Researcher: A tyrosine sits on a helix at the nanobody's site on this target, a head-tail connector protein from Bacillota. What surrounds it?

Target sequence: MIVSVEEMKKYLRVDFEDDDDLIEAFIGSAQRKIQDILRCDDMTEFENNNSVRVAIMFVVAFLYEHREEADHEELNLTLRAMLSNLRGVDF

Starting nanobody: QVQLVESGGGLVQAGGSLRLSCAASGSISSFDIMGWYRQAPGKQRELVAAILLYDLLWYADSVKGRFTLSRDNAKNTVYLQMNSLKPEDTAVYYCNVISKRSYWGQGTQVTVSS

In silico complex, binder last:
């Protein structure tokens, strides 16, 4: 995982363990979403990429907020802008 | 309904500094994503820096370490401190707020002479 549950809990300011499995699931979902945007099968080349790390953290925070009317379009616009310089990495 | 007013642009020599301001008026959600984009002539608009949920800051690699984004909630204003400016930073800088839809300022010109 590019972002650990422990790192994510620090960012979310969560001090308890009750949501650890939920946060782990959200990290997985965030990674899949970013893989789709980047059109890559493997995130290994991005393990040390700060923009990818921040993008994962942003998506997890969005999901953790329990937003019933979450605007995925709003999220996607920002994500694509953050990741725009990486789109030419894979042929 | 949100109105954004940018200020602080201008002409500066390479190595210099500028501070951009974006004052927001109207209704603003506590969940707004606020950022600065820039567009140089003949180039695509690019995201430069953003304040995301839980005050997570993001910077484009080209400006990291030189630009600092900050927010003054009491004034409803976002600042972009631009240090060690390069000619490559020459562009129109746009403030952007994303909530239910995108809101954009009119842009402020930044010109960095060599």
């Amino acid at each position: 995982m590019i972002v650990s549950v422990e790192e994510m809990k620090k960012y979310l300011r969560v001090d308890f363990e009750d949501d650890d499995d939920l946060i782990e699931a959200f990290i997985g979902s965030a990674q899949r979403k970013i893989q789709d945007i980047l059109r890559c099968d493997d995130m290994t080349e991005f393990e040390n990429n700060n923009s990818v790390r921040v993008a994962i953290m942003f998506v997890v925070a969005f999901l953790y907020e329990h937003r019933e009317e979450a605007d995925h379009e709003e999220l996607n616009l920002t994500l694509r802008a953050m990741l725009s310089n990486l789109r030419g990495v894979d042929f | 309904q949100v109105q954004l007013v940018e200020s602080g642009g201008g002409l500066v020599q390479a190595g210099g500094s500028l501070r951009l301001s974006c004052a927001a008026s109207g209704s603003i959600s506590s969940f707004d994503i606020m950022g600065w984009y820039r567009q140089a002539p003949g180039k695509q608009r690019e995201l430069v820096a953003a304040i995301l949920l839980y005050d997570l800051l993001w910077y484009a690699d080209s400006v990291k370490g030189r630009f600092t984004l900050s927010r003054d909630n009491a004034k409803n204003t976002v600042y972009l401190q631009m240090n060690s400016l390069k000619p490559e930073d020459t562009a129109v800088y746009y403030c952007n707020v994303i909530s239910k839809r995108s809101y954009w300022g009119q842009g402020t010109q930044v010109t960095v002479s060599s």

Modeller: Beside that residue, the target's Tyr11, lies a largely hydrophobic helical surface including Val54, Met57, Phe58, Phe62 and Met82. Numbering runs sequentially along each chain, not by an antibody scheme. Every structure and outcome here comes from computation, with nothing measured in a lab.

Researcher: The first trial gives the nanobody proline in place of Leu53 in CDR2, plus leucine for Ile98 and alanine for Ser99 in CDR3. What happens?

Modeller: Predicted affinity holds steady, so the starting design stays. Pro53 keeps the backbone hydrogen bond to the target's Tyr11 but loses Phe58 and Phe62, while Leu98 picks up Phe62 and Thr78. Losses and gains may cancel.

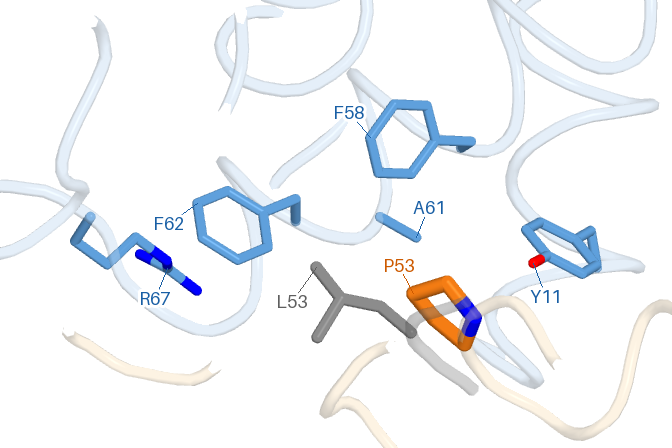
Proline in place of Leu53 near the target's Tyr11, Phe58 and Phe62, with the old side chain gray, the new one orange and target residues blue. The close-ups each come from a single predicted structure, whose polar contacts are dashed; the text counts only contacts that most of the models share.

Researcher: What about tryptophan in place of Leu53, methionine for Trp58 and tyrosine for Lys100?

Modeller: This variant is predicted to bind far more weakly, and has no reliable placement. Leu53 normally rests against the target's Phe58, Ala61 and Phe62, and Trp58 against Ser51, Val54 and Met82. Crowding the first patch or loosening the second could be responsible.

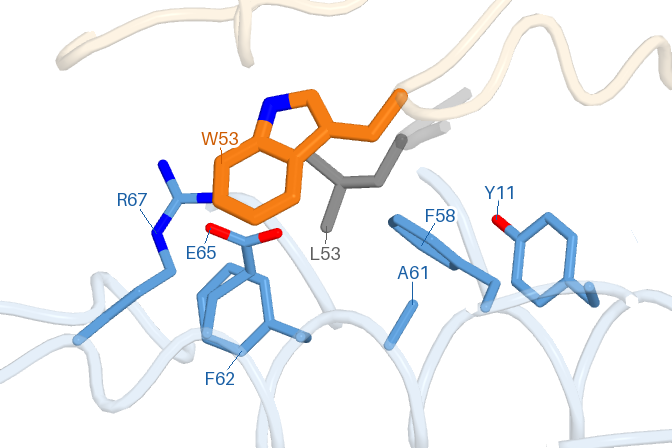
Tryptophan in place of Leu53, overlaid on the earlier pose near the target's Tyr11, Phe58 and Phe62.

Researcher: And leucine in place of Phe31 in CDR1, with isoleucine for Leu56 and valine for Leu57 in CDR2?

Modeller: Predicted affinity falls sharply, and the binding position becomes uncertain. Only Leu56 starts with firm contacts, to the target's Tyr11, Val54 and Met57. Isoleucine branches nearer the backbone and may fit poorly, though this mutation isn't isolated.

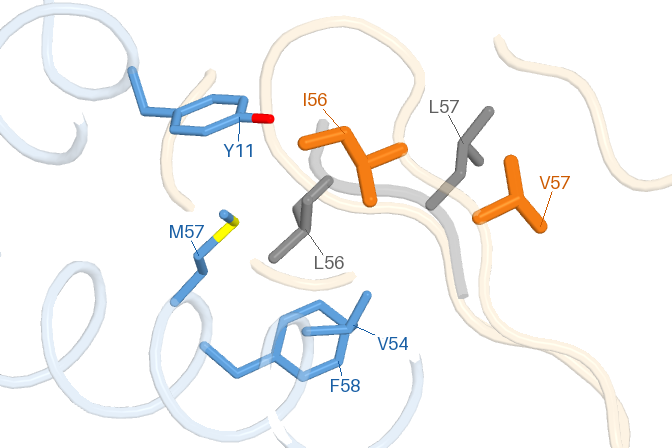
Isoleucine and valine in place of Leu56 and Leu57, near the target's Tyr11, Val54 and Met57.

Researcher: Glycine in place of Lys100, in CDR3?

Modeller: Binding is predicted to stay about the same, and lysine remains. It only grazes the target's Asp71, as glycine does Glu74, so its charge seems to contribute little.

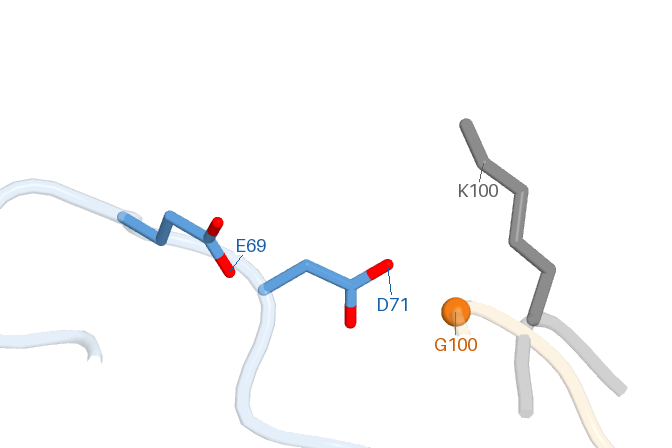
Glycine in place of Lys100, near the target's Glu69 and Asp71.

Researcher: How does phenylalanine in place of Leu56 fare?

Modeller: It is predicted to destabilize the complex severely, leaving no dependable arrangement. The space that leucine fills among the target's Tyr11, Val54 and Met57 probably cannot take a rigid ring, however hydrophobic.

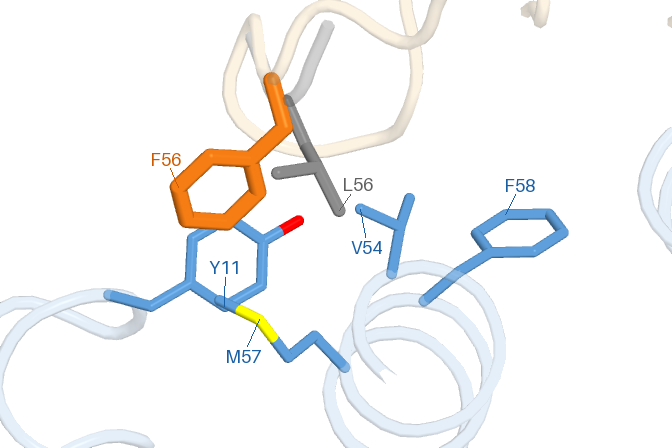
Phenylalanine in place of Leu56, overlaid on the earlier pose near the target's Tyr11, Val54 and Met57.

Researcher: Next come methionine in place of Ile33 in CDR1, histidine for Tyr54 in CDR2 and alanine for Ser102 in CDR3.

Modeller: Together they are predicted to improve binding, making this the best design so far. Tyr54 hydrogen-bonds to the target's Glu65, whereas His54 bonds to the backbone of Tyr11 and lies against Arg13. Met33 keeps Phe58 but drops Thr78, and Ala102 meets Glu74. The backbone bond may help anchor the loop, but no mutation can be credited alone.

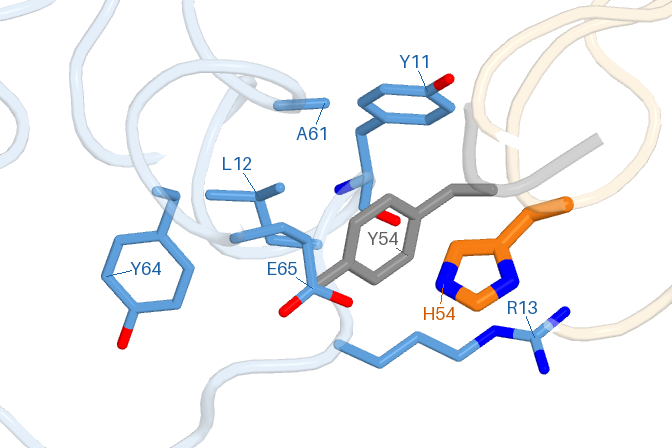
Histidine in place of Tyr54, near the target's Tyr11, Arg13 and Glu65.

Researcher: On that design, what does isoleucine in place of Trp58 do?

Modeller: It is expected to reduce affinity greatly. Isoleucine still touches the target's Val54, but loses Met82 and the hydrogen bond to Ser51. Tryptophan's broad ring and polar NH appear well suited to this partly polar patch.

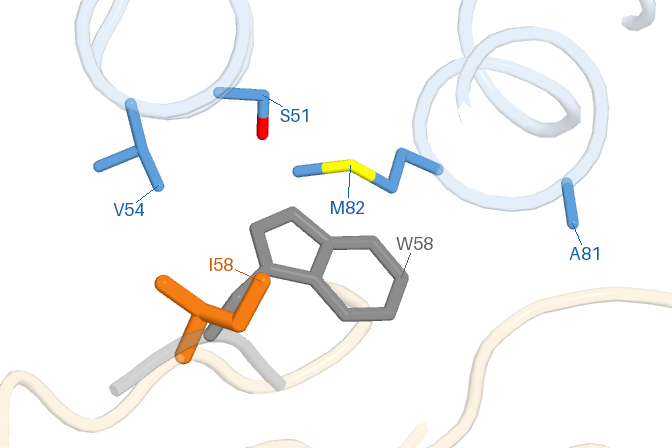
Isoleucine in place of Trp58, near the target's Ser51, Val54 and Met82.

Researcher: Arginine in place of Leu52, in CDR2?

Modeller: Predicted affinity falls steeply, with no credible docking position. Leucine sits against the target's Phe58, where a long, charged side chain would probably be cramped and cut off from water.

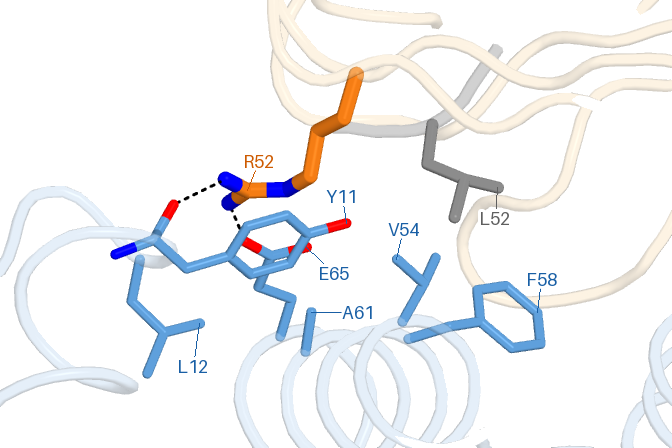
Arginine in place of Leu52, near the target's Tyr11, Val54 and Phe58.

Researcher: Suppose serine returns in place of Ala102.

Modeller: Predicted affinity is essentially unchanged, and alanine stays. Serine adds a hydrogen bond to the target's Glu74, perhaps merely replacing one to water. This suggests the earlier gain owes more to Met33, His54 or both.

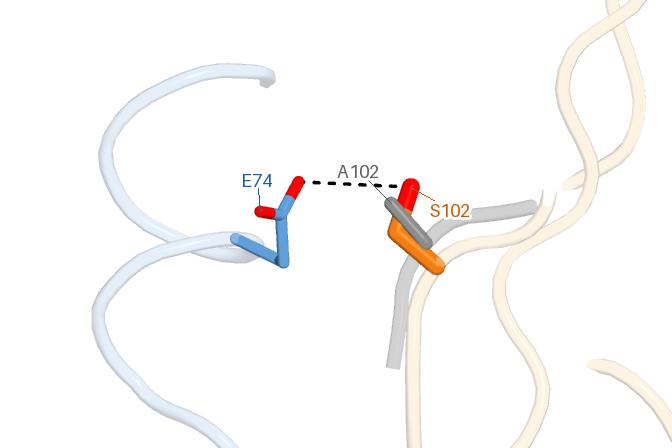
Serine in place of Ala102, beside the target's Glu74.

Researcher: And tryptophan in place of His54?

Modeller: That is predicted to impair binding. Tryptophan keeps contact with the target's Tyr11 and Arg13 but lacks the bond to the Tyr11 backbone. A compact ring that can make this bond seems worth more than extra surface.

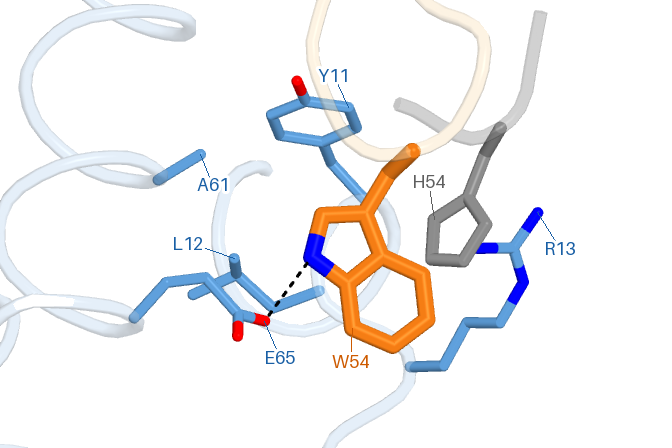
Tryptophan in place of His54, near the target's Tyr11 and Arg13.

Researcher: What of isoleucine in place of Leu52, with asparagine for Leu56?

Modeller: The pair is predicted to bind much more weakly. Ile52 keeps the target's Phe58 and adds Tyr11 and Val54, but polar Asn56 loses Val54 and Met57. The nanobody shifts, pulling its Asp32 off the target's Phe62 and His66. Lost hydrophobic packing is a plausible cause, though either mutation may contribute.

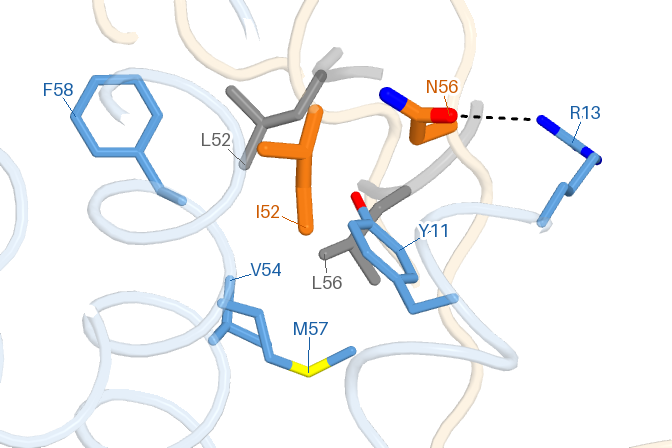
Isoleucine and asparagine in place of Leu52 and Leu56, near the target's Tyr11, Val54, Met57 and Phe58.

Researcher: Valine in place of Leu57, by itself?

Modeller: Binding is predicted to be much the same, so leucine stays. It only brushes the target's Val54, and valine makes no lasting contact. That points toward Ile56 or Leu31 as the problem in the earlier trial containing this valine.

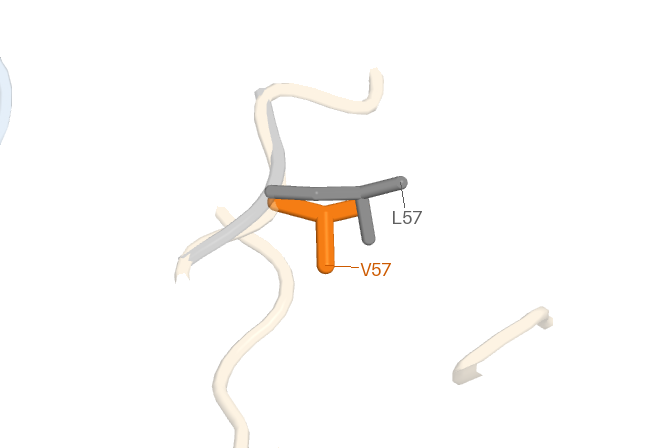
Valine in place of Leu57, with no target residue close enough to draw.

Researcher: And leucine in place of Ile98, alone?

Modeller: This is expected to enhance affinity, and becomes the best design so far. The side chain keeps the target's Glu74 and trades Thr78 for Phe58. Branching farther from the backbone, leucine may reach that aromatic ring more easily.

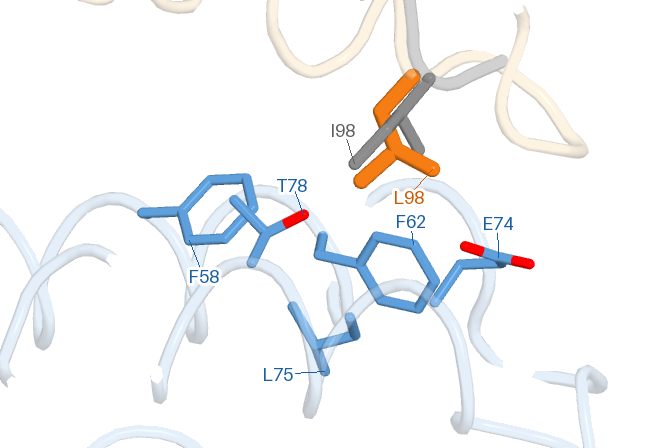
Leucine in place of Ile98, near the target's Phe58, Glu74 and Thr78.

Researcher: Now glycine in place of Lys100, with lysine for Arg101, both in CDR3?

Modeller: The pair is predicted to stabilize the complex, and both are carried forward. Gly100 only skims the target and position 101 has no steady contact before or after, but Leu98 gains the target's Phe62. The loop may settle closer. Glycine alone made no difference in the starting design, so the gain may depend on Lys101 or the intervening mutations.

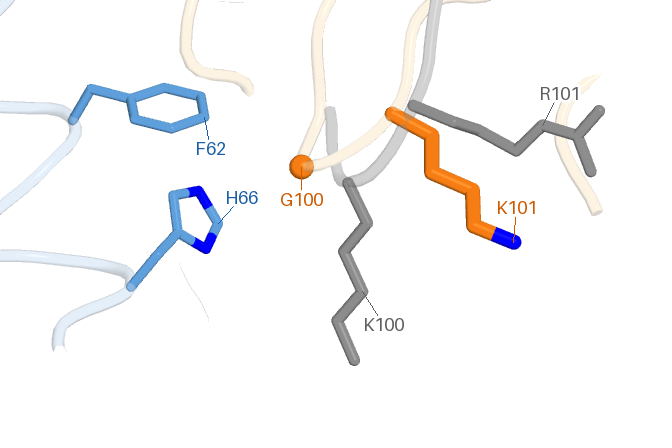
Glycine and lysine in place of Lys100 and Arg101, near the target's Phe62 and His66.

Researcher: What about alanine in place of Leu52, and phenylalanine for both Leu57 and Gly100?

Modeller: These are predicted to impair binding severely. Ala52 loses the target's Phe58, Phe57 only grazes Val54, and Phe100 meets His66. A cavity left by the small alanine could explain it, but the new rings cannot be ruled out.

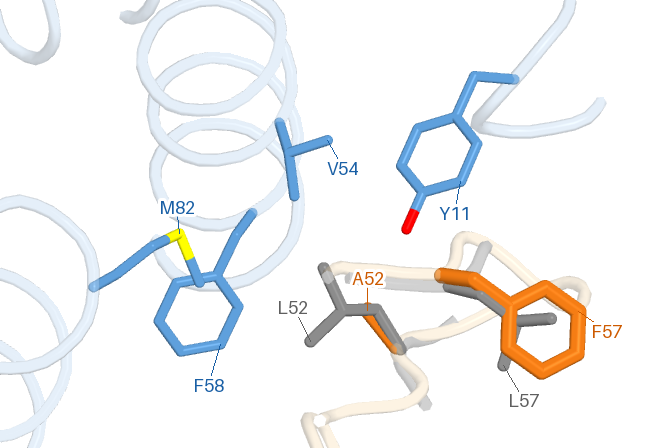
Alanine and phenylalanine in place of Leu52 and Leu57, near the target's Val54 and Phe58.

Researcher: Arginine in place of Ser30, in CDR1?

Modeller: Predicted affinity stays level, so serine is kept. Arginine turns a glancing contact with the target's Glu65 into a salt bridge, but at the rim, competition from water may erase the benefit.

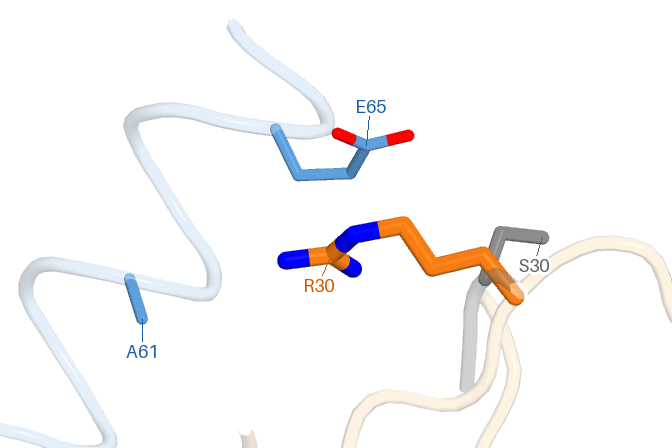
Arginine in place of Ser30, near the target's Ala61 and Glu65.

Researcher: Which design is best overall?

Modeller: The one carrying Met33, His54, Leu98, Gly100, Lys101 and Ala102. It is predicted to bind far more tightly than the start, with a confidently modelled interface.

Final sequence: QVQLVESGGGLVQAGGSLRLSCAASGSISSFDMMGWYRQAPGKQRELVAAILLHDLLWYADSVKGRFTLSRDNAKNTVYLQMNSLKPEDTAVYYCNVLSGKAYWGQGTQVTVSS

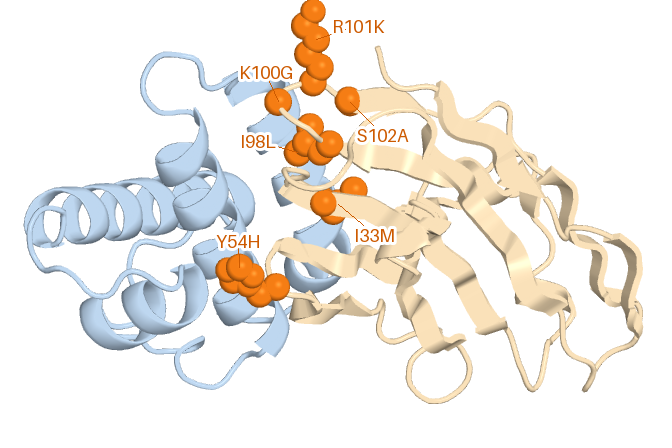
The final complex, with the target pale blue, the nanobody pale orange and side chains that differ from the start as orange spheres.

Researcher: So what does this target want from a binder?

Modeller: The predictions favor closely fitted hydrophobic side chains: the nanobody's Leu52 on the target's Phe58, Leu56 among Tyr11, Val54 and Met57, and Leu98 on Phe58 and Phe62. They also favor rings that hydrogen-bond, with Trp58 reaching the target's Ser51 and His54 the Tyr11 backbone. In support, the nanobody's Leu53 backbone bonds to Tyr11, Asp32 bonds to His66, and framework residues Tyr37 and Leu47 cover Ala81.

They argue against arginine at nanobody position 52, a bulky ring at 56, tryptophan at 54 and a smaller side chain at 58. Extra polar contacts at the rim, from positions 30 or 102, bring no predicted gain.